# Mutating a minibinder against a sigma-70 family sigma factor

The target is a sigma-70 family RNA polymerase sigma factor from Prevotellaceae, possibly a single domain of it.

Target sequence: MTETEFKQEAATARPKLVSIALRYLKNSDEAEDIVQDAMLRLWQIHAELNLPLMPIASVITRNIAIDRLRHAMPHTAISSLQAIQAEERTETDERIDRMLHIMNTLPTFQQAILHLRHIDGMEYAGIAQITGSTEAAIRQAVSRARRAVLKQYNNGK

Starting binder sequence: MTEKEILKELKEKIKKAKKEAEKLDEKDKKEIEELIKKAEEIIKLLDETDFKENPEYASFLVAELTQLYQQIRWLFFFFELLRGIN

The 86-residue binder has three helices, and the third makes most of the interface. It lies across a hydrophobic patch that includes target I96, M99, L100, M103, L114 and I119, with target R70 and R146 nearby. Binder helix 2 meets the target stretch from L81 to I96, while helix 1 reaches target Y24 and K26.

Every structure here is computed, and every binding outcome is inferred from those models without measurement. Each design mutates the parent sequence, meaning the best binder so far.

## Design 1: R73F and L81P

Let's talk about R73F and L81P. Together they are predicted to hurt binding severely. Binder L81 packs against target R146, V149 and L150, whereas proline reaches only R146, and the neighboring binder E80 loses its salt bridge. Binder R73 rests on target I119, which phenylalanine merely grazes. Proline probably disturbs the end of helix 3, though either mutation could contribute.

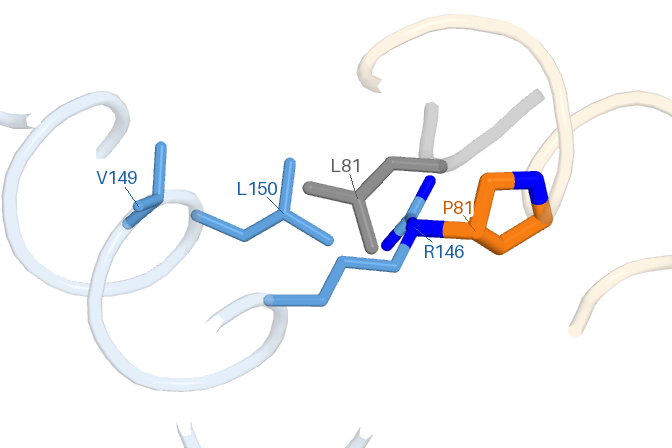
L81P beside target R146, V149 and L150, with the old side chain gray, the new one orange and target residues blue. Each close-up shows one of several predicted models, with close polar atoms joined by dashes; the discussion ignores those that don't recur across predictions.

## Design 2: I6M and W74V

As long as I6M and W74V are included, the binder is expected to underperform the parent sequence. In helix 1, methionine keeps isoleucine's contact with target Y24. In helix 3, W74 spans target L100, M103, L114, H115 and I119, while valine touches I96, M99 and I119. Its shorter reach is the likelier problem.

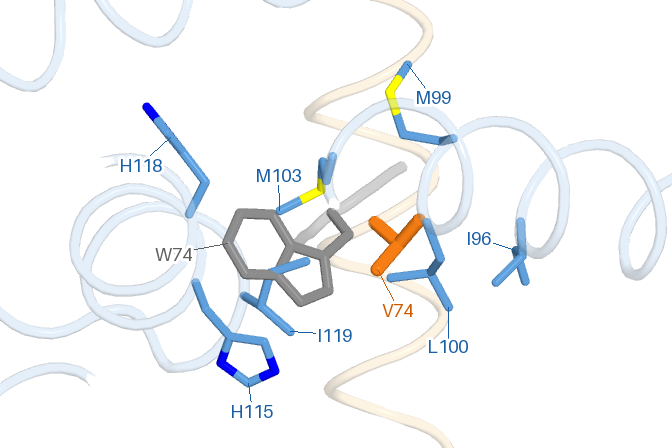
W74V among target I96, M99, L100, M103 and I119.

## Design 3: Q67K and R73K

Q67K with R73K appears inconsequential for predicted binding, and neither is kept. Binder K67 exchanges a hydrogen bond to target R70 for a salt bridge to target D67, but sits near R70's positive charge, so the effects may cancel. Binder K73 leans on target I119 as arginine does.

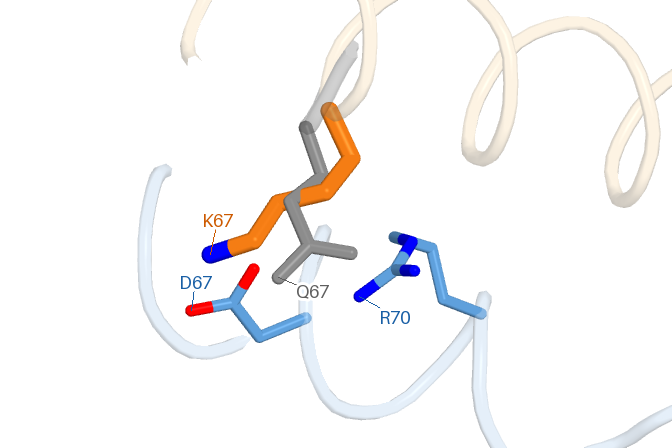
Q67K beside target D67 and R70.

## Design 4: W74T

On its own, W74T is predicted to be affinity-reducing. Of tryptophan's partners, threonine retains only target L100. This isolates position 74 and suggests that a short, branched side chain covers too little of the hydrophobic patch.

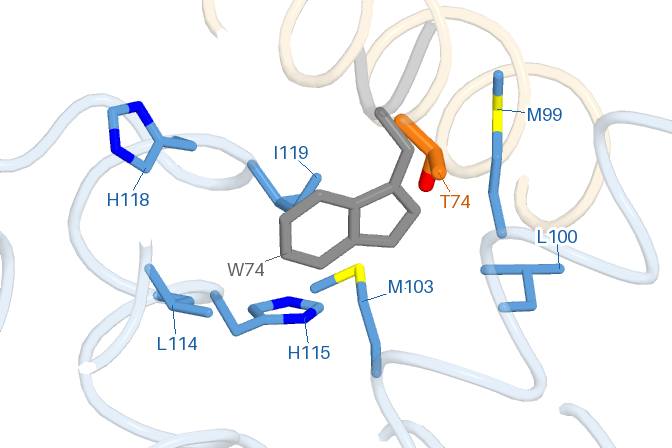
W74T among target L100, M103, L114, H115 and I119.

## Design 5: Q70I

In terms of predicted binding, Q70I leaves the binder on par with the parent sequence. Both side chains contact target I119 from helix 3, so extra hydrophobicity seems to add little. The starting sequence remains the parent.

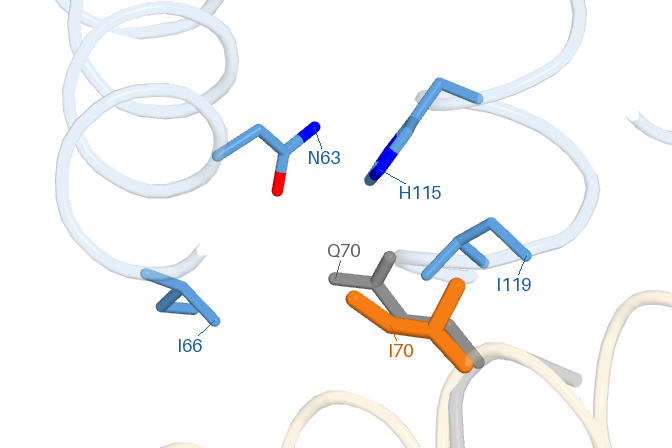
Q70I near target N63, I66, H115 and I119.

## Design 6: E64Y and Q67M

Grafting E64Y and Q67M onto the parent sequence improves its modelled grip, and both are carried forward. Binder Y64 stays against target L81 but gives up the salt bridge to target R70. Binder M67 loses a hydrogen bond to that arginine, yet still lies along it and adds target I66. Nonpolar packing may suit this stretch better than polar bonds that compete with water, though neither mutation can be credited alone.

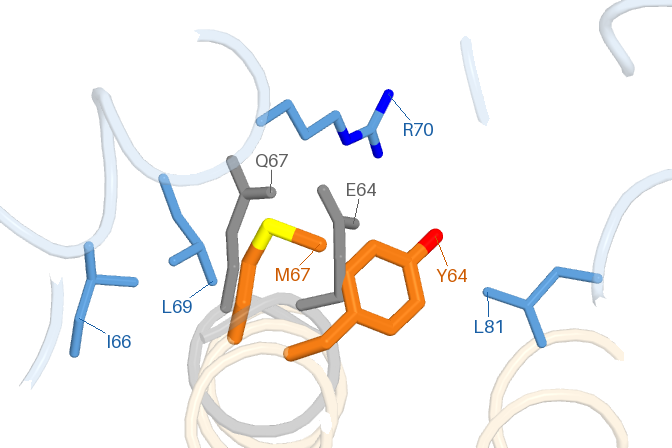
E64Y and Q67M with target I66, L69, R70 and L81.

## Design 7: Q71H

Consider Q71H. It is predicted to help binding and joins the parent sequence. Both side chains touch target I96 from helix 3, so the local contacts don't explain the gain. Elsewhere, binder Y57 picks up target T76, and binder F60 trades target L69 and I78 for R70 and P74.

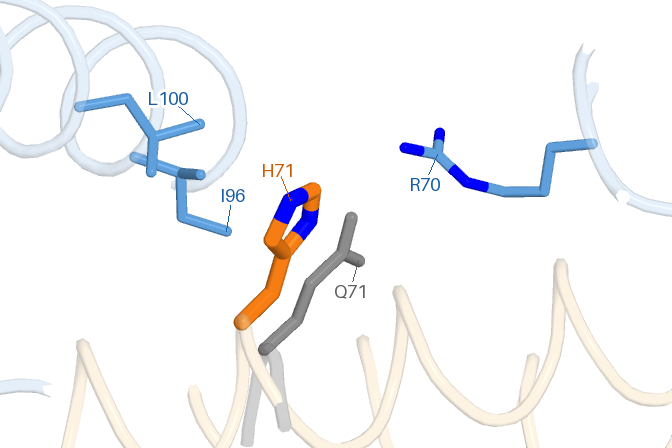
Q71H near target R70, I96 and L100.

## Design 8: A63I and F78G

With A63I and F78G included, the binder is expected to fall far short of the parent sequence. Binder position 63 keeps target L69 and swaps R70 for Y24. Binder F78 covers target R95, M99 and Y153, whereas glycine only brushes M99, and the binder shifts on the target. Glycine removes packing surface and tends to destabilize helices, making it the stronger suspect.

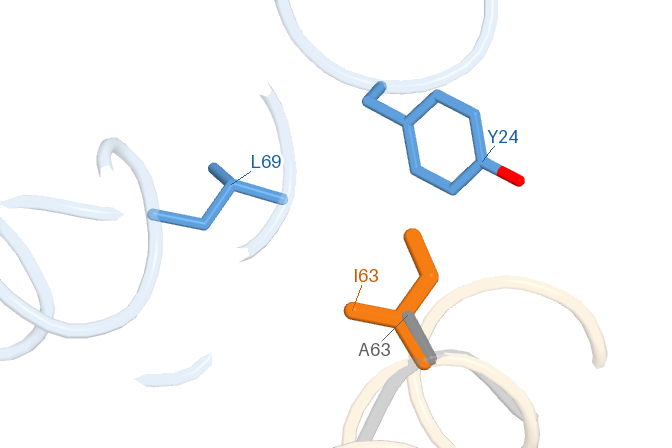
A63I beside target Y24 and L69, with the old binder laid onto the new pose.

## Design 9: Y57S and M67D

Y57S with M67D appears detrimental to predicted binding. Binder Y57 contacts target T76 and A77 and hydrogen-bonds to S80, while serine hardly reaches the target. Binder D67 adds a salt bridge where methionine simply rests against target R70. That bridge apparently cannot offset the pair's other effects.

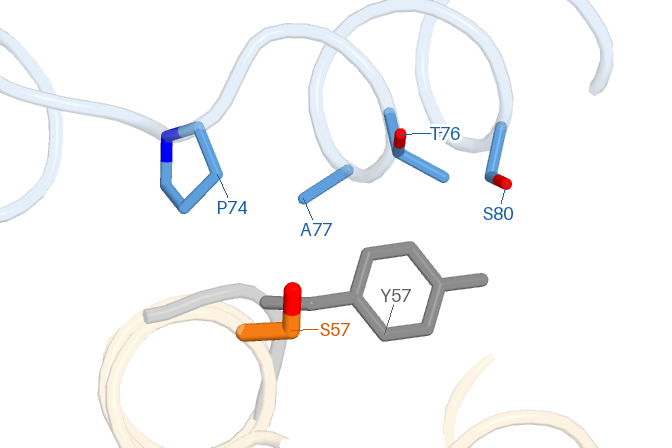
Y57S near target P74, T76, A77 and S80.

## Design 10: W74K and F77W

The computed verdict on W74K with F77W is affinity-enhancing, and both enter the parent sequence. The binder repositions. Its W77 gains target M103 and loses R146, keeping M99, L114, H118 and V149. Binder K74 exchanges target M103 and L114 for I96 and L100 and retains I119, although its charge lies near target R70.

Plausibly, lysine's long hydrocarbon stem supplies reach that valine and threonine lack, while the new tryptophan covers some of the old one's ground. Neither mutation is tested alone.

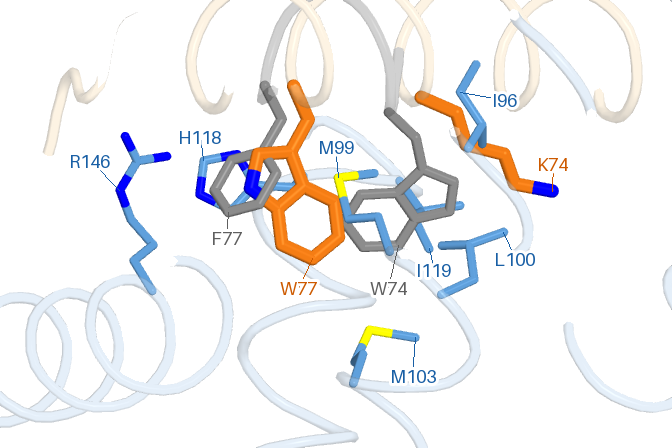
F77W and W74K among target I96, M99, L100, M103, H118 and I119.

## Design 11: I43L and K74Y

For predicted binding, I43L and K74Y make the binder far inferior to the parent sequence. Position 43, in helix 2, has no consistent target contact either way. Binder Y74 keeps target I119 but loses I96 and L100, and the binding geometry changes. A rigid ring may fit poorly alongside binder W77, though an indirect effect of I43L remains possible.

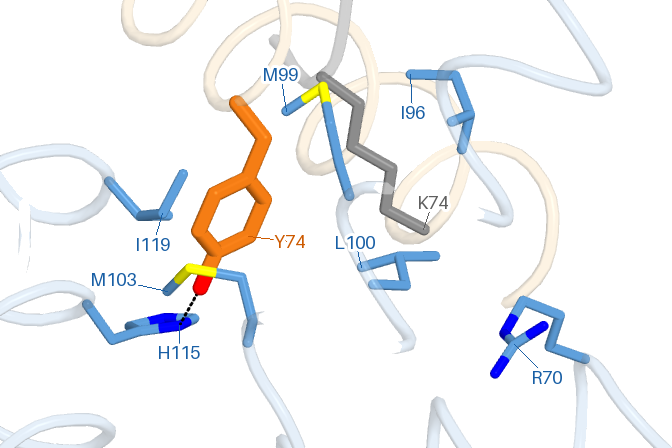
K74Y near target R70, I96, L100 and I119.

## Design 12: E56D and E80Q

Adding E56D and E80Q to the parent sequence greatly loosens its modelled grip. Early in helix 3, D56 stays against target K26 and gains a salt bridge to it. At the far end, neutral Q80 loses the salt bridge to target R146 and finds no lasting partner. That lost charge pair is the more plausible cause.

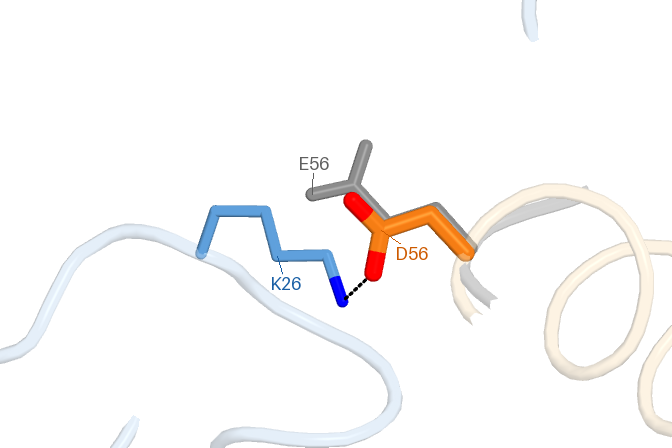
E56D beside target K26.

## Design 13: R73K and I85E

Let's look at R73K and I85E. They are predicted to hurt binding badly. In this parent, binder R73 hydrogen-bonds to the backbone of target R117 and H118 and contacts H118, I119 and G121. Lysine keeps only I119, and the binder shifts. In the binder's tail, E85 preserves a backbone hydrogen bond to target R146, so its contacts reveal no obvious penalty.

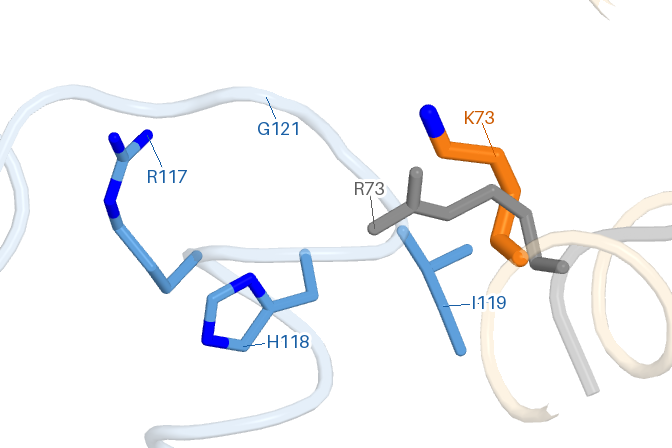
R73K with target R117, H118, I119 and G121.

## Design 14: E3W and K13E

As long as it carries E3W and K13E, the binder is expected to trail the parent sequence by a wide margin. In helix 1, E3 forms a salt bridge with target R23 and a hydrogen bond with target Y24, while binder K13 bonds to the backbone of target D120. The variant cannot be placed reliably, so its contacts are unknown. Losing these polar links is a reasonable guess at the cause.

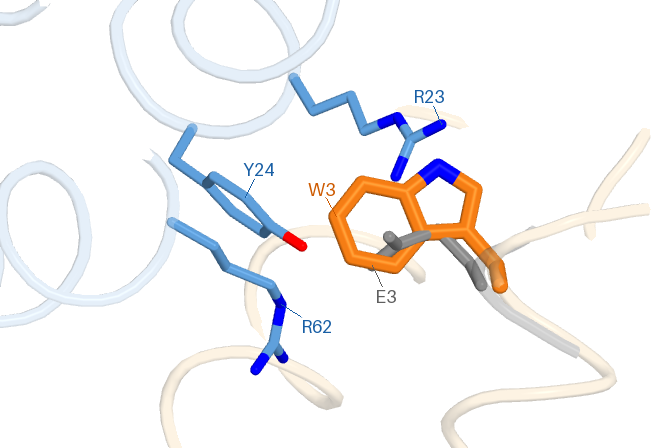
E3W near target R23, Y24 and R62, with the variant laid onto the earlier design's pose.

## Design 15: R73Q and N86Q

R73Q with N86Q appears to make little difference to predicted binding, and the parent sequence stays. Binder Q73 still touches target I119 and G121 but lacks arginine's hydrogen bonds, and binder Q86 loses a backbone bond to target R146. Those bonds therefore look dispensable, which raises suspicion of I85E in design 13.

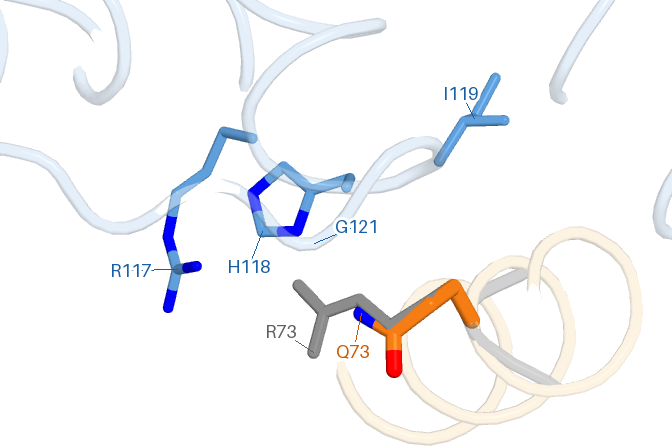
R73Q with target R117, H118, I119 and G121.

## The final sequence

Design 10 is the best overall, combining E64Y, Q67M, Q71H, W74K and F77W. It is predicted to bind far better than the start, with a confidently modelled interface.

Final binder sequence: MTEKEILKELKEKIKKAKKEAEKLDEKDKKEIEELIKKAEEIIKLLDETDFKENPEYASFLVAYLTMLYQHIRKLFWFFELLRGIN

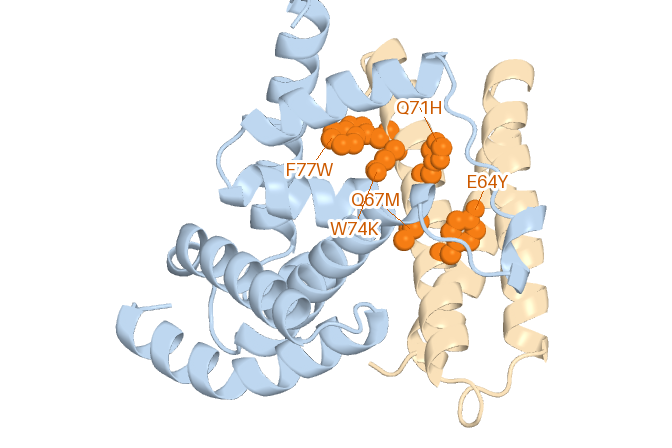
The final complex, with the target pale blue, the binder pale orange and side chains that differ from the start as orange spheres.

## What this target wants from a binder

The predictions favor long or bulky side chains along helix 3. Binder K74 and W77, favored as a pair, cover the hydrophobic patch, with binder F78 and L81 extending the packing to target Y153. Earlier in the helix, Y64 with M67 is preferred to the original polar pair. Histidine is favored at 71, where it ends up hydrogen-bonding to target D93.

At the edges, the models favor keeping acidic binder E80 and E3 opposite target R146 and R23, respectively, along with binder Y57, K13 and I85, although all this evidence comes from paired mutations. Binder positions 70, 73 and 86 tolerate some substitutions.

The predictions argue against short side chains at 74, tyrosine there alongside W77, and proline or glycine late in helix 3. An added salt bridge is no guarantee of better predicted binding when other contacts are lost.